Target, a bacterial ParE-like toxin domain-containing protein (possibly just one domain of it): MRHFASPSYWECYERLPENIRNIANKNFKLLKTNPSLPSLHLKKVKRYYSVRIGMKYRALGIGIKEGILWFWIGTHSEYDKIISQIG

Starting binder, a nanobody (VHH): QVKLEESGGGSVQAGGSLRLSCAASGHIELILAMGWFRQVPGKEREGVARIEILTDRKWYADSVRDRFTISQDNAKNTVYLQMNSLKLEDTAIYYCTLEAILSEGEYQYLIVWGQGTQVTVSS

Predicted complex (target, then binder):
Amino acid sequence: MRHFASPSYWECYERLPENIRNIANKNFKLLKTNPSLPSLHLKKVKRYYSVRIGMKYRALGIGIKEGILWFWIGTHSEYDKIISQIG
Amino acid sequence: QVKLEESGGGSVQAGGSLRLSCAASGHIELILAMGWFRQVPGKEREGVARIEILTDRKWYADSVRDRFTISQDNAKNTVYLQMNSLKLEDTAIYYCTLEAILSEGEYQYLIVWGQGTQVTVSS
């Protein structure tokens, strides 16, 4: 399964603390090689995918023709608000 | 297919105001971002303003900060650019941009550009 990140994802990513950006980079690599790894908590919420980025952060993706496109990353409280509106 | 309907351009004297609109329509699953670029003939296209639809976070080029305001009406899939205190150097073609996920068949990611709207500022 291929994984991509949109410009909107990278805009969110650049606002993260550096330690969280490092965890995101690590988790993105793991998604490509071992997506079933329990610490990732890769799951599908209706039509969206989510993964865990450390304890307090999440990323959102959607299945497209080419694989999964990640379009957002941020705090779990922001995630809850977004999912309640689009999920 | 997705379409962008642009409006609000025209001519104005320096110091005046204009309001651009851009409405997105079509088989759209999710709008991620909308905004404007502008281009003066013979120069490179430059970003003007951008809004992240899901979070309402906004970005502005330094040259327009405090003079231009981007806003959204989510119910209409429409964004607005309020341009105040216009200067001669704001003269350009303004292109609406859309970053979206489409829902025609499988989900599809793309960036769409509008046809462009002429803004002319005169002294």

The site on the target takes in helical residues (Pro7, Ser8, Glu11, Cys12, Arg15, Ile82, Gln85, Ile86), strand residues (Tyr48, Ile62, Gly63, Leu69, Phe71, Trp72) and loop residues (Ser6, Arg47, Ile64, Lys65). The nanobody meets it with its three binding loops, CDR1, CDR2 and CDR3. Numbering is sequential along each chain, with no antibody scheme applied.

Nothing here is measured: every structure and every effect on binding is computed. Each variant carries one substitution in the binder and is compared with the baseline, the best design so far, which at first is the starting nanobody.

## Variant 1

Could p.Glu29Trp, in CDR1, cost the binder some of its grip on the target?

Prediction: Yes, the modelled grip loosens. Glu29 lies against the target's Arg47, forms a salt bridge with it and hydrogen-bonds to Tyr48. Tryptophan still rests on Arg47 and reaches Ile62, but makes neither polar link, and the binder's Tyr107 loses touch with Ile64. Extra nonpolar surface seems a poor trade for those links.

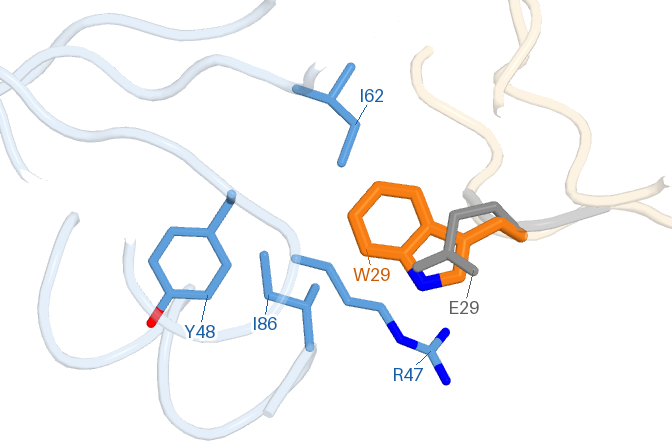
Close-up of p.Glu29Trp, with the old side chain gray, the new one orange, and target residues Arg47, Tyr48, Ile62 and Ile86 blue. Each close-up shows one of several predicted models, with close polar atoms joined by dashes; some don't hold up in repeat predictions, and the text doesn't count them.

## Variant 2

Does p.Tyr107Asp, in CDR3, cost us anything in binding?

Prediction: Yes, some binding is expected to be lost. Tyr107 spreads over the target's Arg47, Ile62, Gly63 and Ile64, whereas aspartate finds no stable partner. The binder's Leu30 also stops packing against Ile86, and its Glu99 against Ser8. A short, charged side chain probably cannot cover the surface that the ring does.

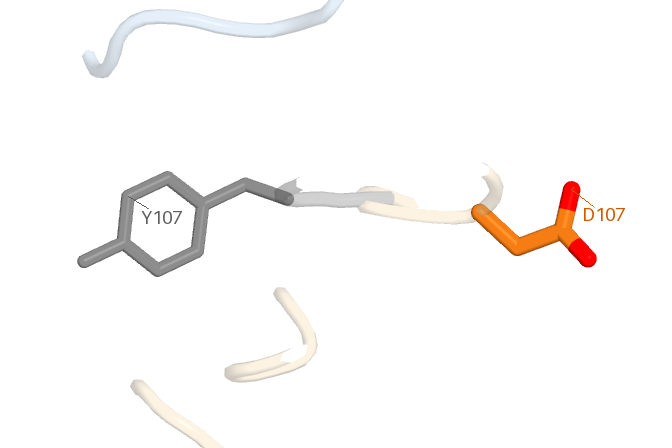
Close-up of p.Tyr107Asp, with the old binder overlaid on the new pose and no target residues drawn.

## Variant 3

Does p.Glu52Leu, in CDR2, weaken binding?

Prediction: No, computed binding looks about the same. Glu52 pairs with the target's Arg15 but sits near the like-charged Glu11. Leucine gives up both the attraction and the repulsion, and nestles against Ser8 and Glu11. The binder's Arg50 trades its hydrogen bond to Ser8 for a salt bridge with Glu11, while Glu29 loses its bond to Tyr48. Gains and losses may cancel, and the baseline keeps Glu52.

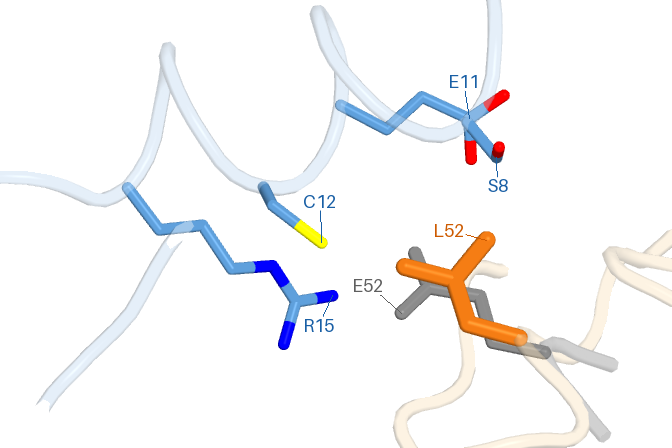
Close-up of p.Glu52Leu with target residues Ser8, Glu11, Cys12 and Arg15.

## Variant 4

Could p.Leu54Tyr, in CDR2, loosen the binder's hold?

Prediction: Yes, the modelled hold loosens greatly. Leu54 rests on the target's Phe71. Tyrosine keeps that contact and extends to Trp72, Ile82 and Ile86, but the binder's Glu29 loses its hydrogen bond to Tyr48. The larger ring and its hydroxyl may fit this nonpolar patch badly, even while touching more of it.

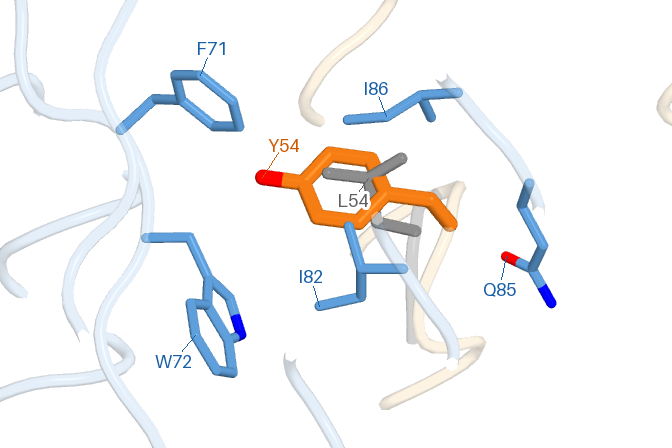
Close-up of p.Leu54Tyr with target residues Phe71, Trp72, Ile82, Gln85 and Ile86.

## Variant 5

Does p.Arg50Leu, in CDR2, come at a cost in binding?

Prediction: Yes, predicted binding falls. Arg50 hydrogen-bonds to the target's Ser8, while leucine, shorter and nonpolar, makes no lasting contact. The binder's Glu99 also loses its packing against Ser8. A new backbone hydrogen bond between the binder's Tyr107 and the target's Lys65 apparently does not compensate.

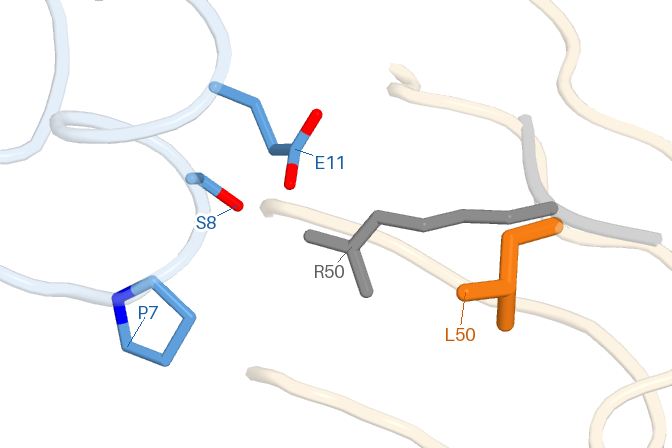
Close-up of p.Arg50Leu with target residues Pro7, Ser8 and Glu11.

## Variant 6

Does p.Gln108Lys, in CDR3, weaken binding?

Prediction: No, it is expected to strengthen it. Glutamine and lysine alike only graze the target's Ile64, and the neighboring Tyr107 loses its own contact with that residue. The substitution adds a positive charge at the edge of the interface, but the contacts do not explain the gain. Lys108 joins the baseline for the variants that follow.

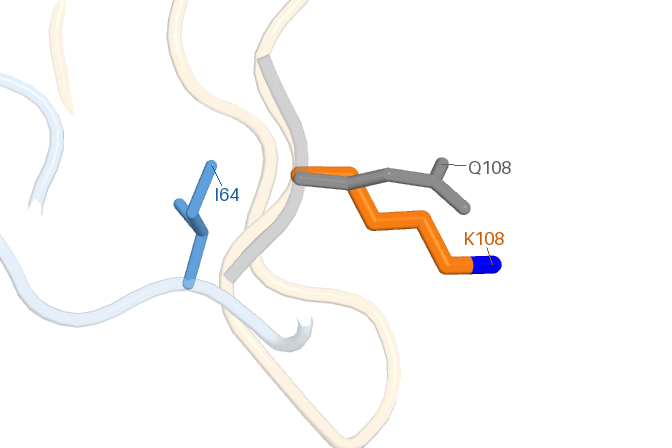
Close-up of p.Gln108Lys with target residue Ile64.

## Variant 7

Could p.Glu99Gln, in CDR3, cost the binder some of its grip?

Prediction: Yes, the predicted grip is far weaker. Glu99 hydrogen-bonds to the target's Ser6 and to both the side chain and backbone of Ser8, and fits against Pro7 and Ser8. With glutamine, the binder cannot be placed reliably on the target. The shapes are nearly identical, so the charged carboxylate is probably what counts: it suits the hydroxyls and exposed backbone NH at the start of a helix.

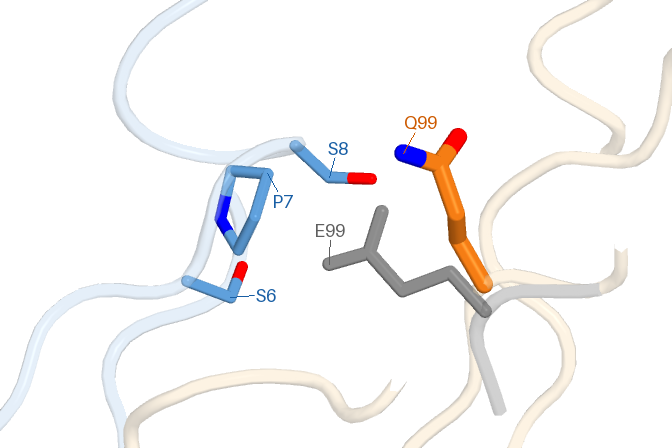
Close-up of p.Glu99Gln, overlaid on the earlier design's pose, with target residues Ser6, Pro7 and Ser8.

## Variant 8

Does p.Leu54Ile, in CDR2, cost us any binding?

Prediction: Yes, the model shows a loss. In the current baseline, Leu54 touches the target's Phe71 and Ile82, and isoleucine touches the same residues. The binder's Glu29, however, loses its hydrogen bond to Tyr48. Branching closer to the backbone may shift the fit, though the local contacts show no clear cause.

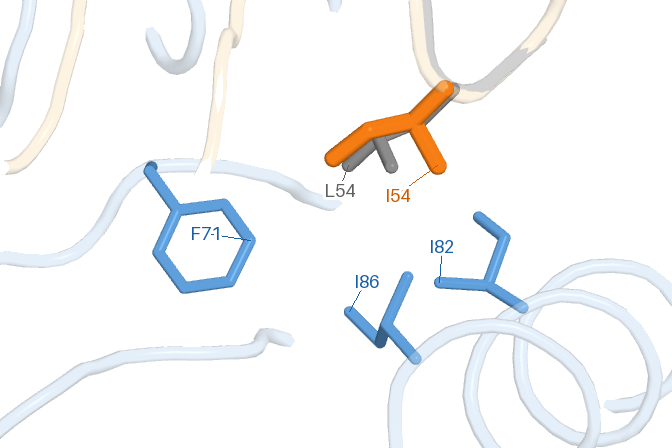
Close-up of p.Leu54Ile with target residues Phe71, Ile82 and Ile86.

## Variant 9

Does p.Glu29His, in CDR1, weaken binding?

Prediction: No, modelled binding looks largely unaffected. Histidine lacks the salt bridge to the target's Arg47, yet still lies against that residue and hydrogen-bonds to Tyr48. Tryptophan misses the Tyr48 bond, so the comparison suggests that this bond matters more here than a negative charge. With no gain, Glu29 stays.

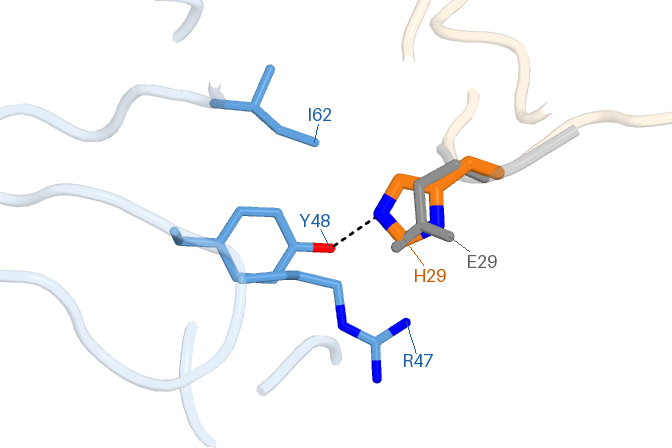
Close-up of p.Glu29His with target residues Arg47, Tyr48 and Ile62.

## Variant 10

Could p.Glu29Asp, in CDR1, loosen the binder's grip?

Prediction: Yes, the computed grip slackens. Aspartate keeps the salt bridge to the target's Arg47 but loses the packing against it and the hydrogen bond to Tyr48. The binder's Arg57 also stops resting on Arg15. Aspartate is one carbon shorter than glutamate, and charge without reach appears insufficient.

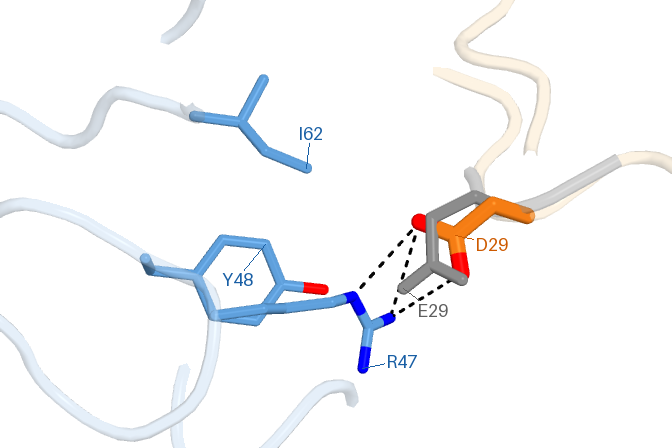
Close-up of p.Glu29Asp with target residues Arg47, Tyr48 and Ile62.

## Variant 11

Does p.Ile101Trp, in CDR3, cost us anything in binding?

Prediction: Yes, a large loss is expected. Ile101 sits on the target's Ile62. Tryptophan adds Ile64 and Leu69, and the binder's Thr55 newly meets Trp72 and Ile82. In CDR1, though, Glu29 loses its packing with Arg47 and its bond to Tyr48, and Leu30 leaves Ile86. The bulky ring probably pushes the binder out of its seat.

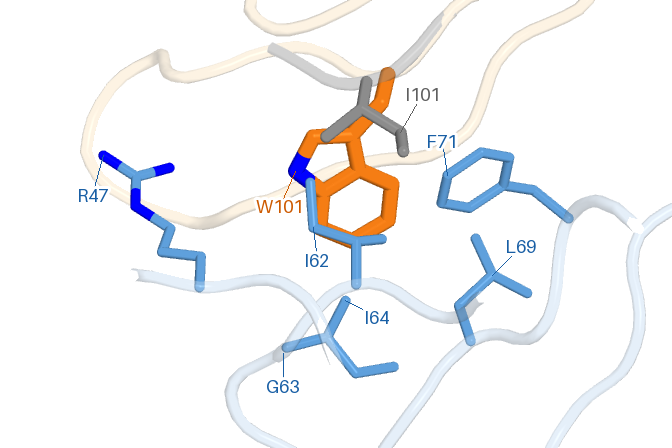
Close-up of p.Ile101Trp with target residues Arg47, Ile62, Gly63, Ile64, Leu69 and Phe71.

## Variant 12

Does p.Leu32Lys, in CDR1, weaken binding?

Prediction: Yes, predicted binding drops sharply. Leu32 tucks against the target's Ser8 and Phe71, and with lysine there is no trustworthy model of the complex. A likely reason is that a charged group must shed its water to enter a spot that suits a compact nonpolar side chain.

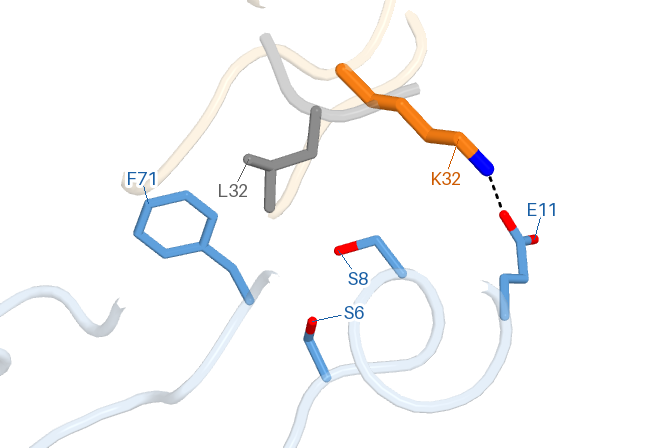
Close-up of p.Leu32Lys with target residues Ser6, Ser8, Glu11 and Phe71.

## Variant 13

Could p.Tyr107Arg, in CDR3, cost the binder some of its hold?

Prediction: Yes, the modelled hold weakens. In this baseline, Tyr107 covers the target's Arg47 and Ile62. Arginine keeps both, adds Ile64, hydrogen-bonds to the Gly63 backbone and pairs its own backbone with that of Lys65. Meanwhile the binder's Glu29 loses its bond to Tyr48. Since aspartate also fares worse, a neutral ring may suit this partly nonpolar surface better than either charge.

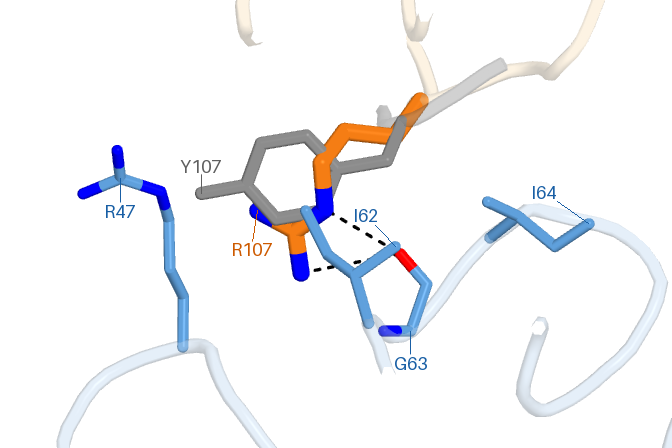
Close-up of p.Tyr107Arg with target residues Arg47, Ile62, Gly63 and Ile64.

## Variant 14

Does p.Leu54Phe, in CDR2, carry a cost in binding?

Prediction: Yes, computed binding declines. Phenylalanine keeps leucine's contacts with the target's Phe71 and Ile82 and adds Ile86, while the binder's Leu30 gains Tyr48. No contact is lost, so the contacts leave the decline unexplained. Together with tyrosine and isoleucine, the result suggests a preference for leucine's particular shape.

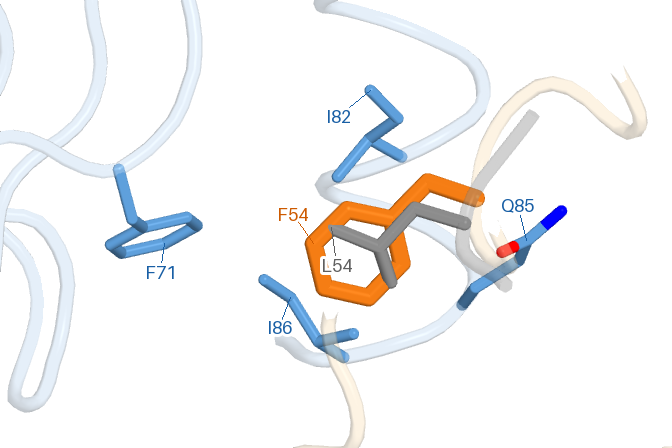
Close-up of p.Leu54Phe with target residues Phe71, Ile82, Gln85 and Ile86.

## Variant 15

Does p.Leu32Tyr, in CDR1, weaken binding?

Prediction: Yes, it is expected to weaken it greatly. Tyrosine keeps leucine's contact with the target's Ser8 but loses Phe71. The binder's Leu54 also leaves Phe71, Leu30 leaves Ile86, and Arg50 swaps its bond to Ser8 for a salt bridge with Glu11. The ring seems to pry the nonpolar cluster apart, so this position appears to resist bulk as well as charge.

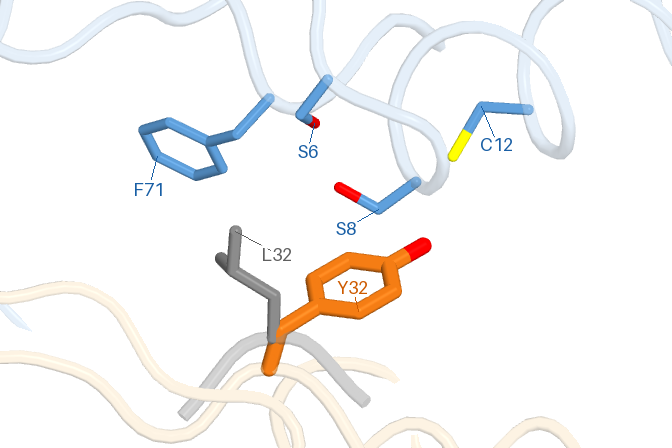
Close-up of p.Leu32Tyr with target residues Ser6, Ser8, Cys12 and Phe71.

## Variant 16

Could p.Leu54Glu, in CDR2, cost the binder some of its grip?

Prediction: Yes, the predicted grip is much looser. Glutamate still touches the target's Ile82 and gains a hydrogen bond to Gln85, but gives up Phe71, and the binder's Glu29 loses its bond to Tyr48. The new bond probably cannot repay placing a charge on a nonpolar patch.

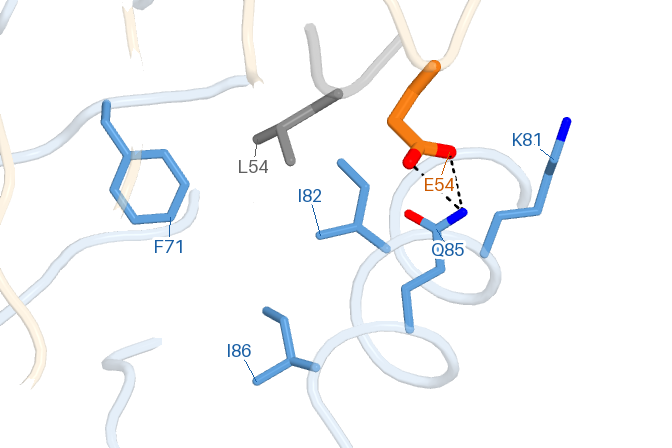
Close-up of p.Leu54Glu with target residues Phe71, Lys81, Ile82, Gln85 and Ile86.

## Variant 17

Does p.Tyr109Leu, in CDR3, cost us anything in binding?

Prediction: No, the design is expected to gain binding. Leucine keeps tyrosine's contacts with the target's Ser6 and Leu69. The binder's Ile111 now reaches Pro7, and its Glu52 no longer sits close to the like-charged Glu11. The smaller side chain may let CDR3 settle more snugly. Leu109 joins the baseline.

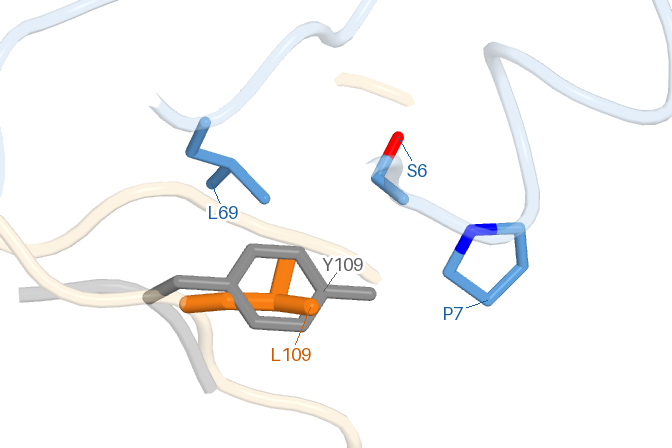
Close-up of p.Tyr109Leu with target residues Ser6, Pro7 and Leu69.

## The best design

The best design is p.Gln108Lys/p.Tyr109Leu. It is predicted to bind better than the starting nanobody, and its interface is modelled with confidence.

Its sequence: QVKLEESGGGSVQAGGSLRLSCAASGHIELILAMGWFRQVPGKEREGVARIEILTDRKWYADSVRDRFTISQDNAKNTVYLQMNSLKLEDTAIYYCTLEAILSEGEYKLLIVWGQGTQVTVSS

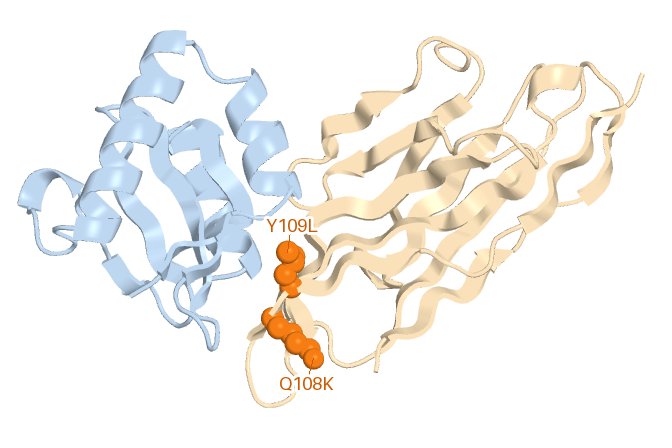
The whole final complex, with the target pale blue, the binder pale orange and the side chains from p.Gln108Lys/p.Tyr109Leu as orange spheres.

## What this target wants

The predictions favor a polar anchor beside a closely fitted nonpolar patch. The anchor is the binder's Glu99, bonded to the target's Ser6 and Ser8 and supported by Arg50. The patch, around the target's Phe71, favors leucine at binder positions 32 and 54, with Leu30 alongside and Ile101 extending the cover to Ile62 and Leu69.

Toward the edges, binder position 29 does best with a side chain that both lies against the target's Arg47 and bonds to Tyr48, as glutamate and histidine do. Position 107 favors tyrosine over either charged residue tried, 109 favors leucine over tyrosine, and 108 favors lysine over glutamine for reasons that remain unclear. Position 52 accepts glutamate or leucine.

The predictions argue against neutralizing Glu99, shortening Glu29, putting charge at binder positions 32 or 54, and placing aromatic rings at 32, 54 or 101. On this target, a side chain that touches more residues often fares worse in the models than one that preserves the existing fit.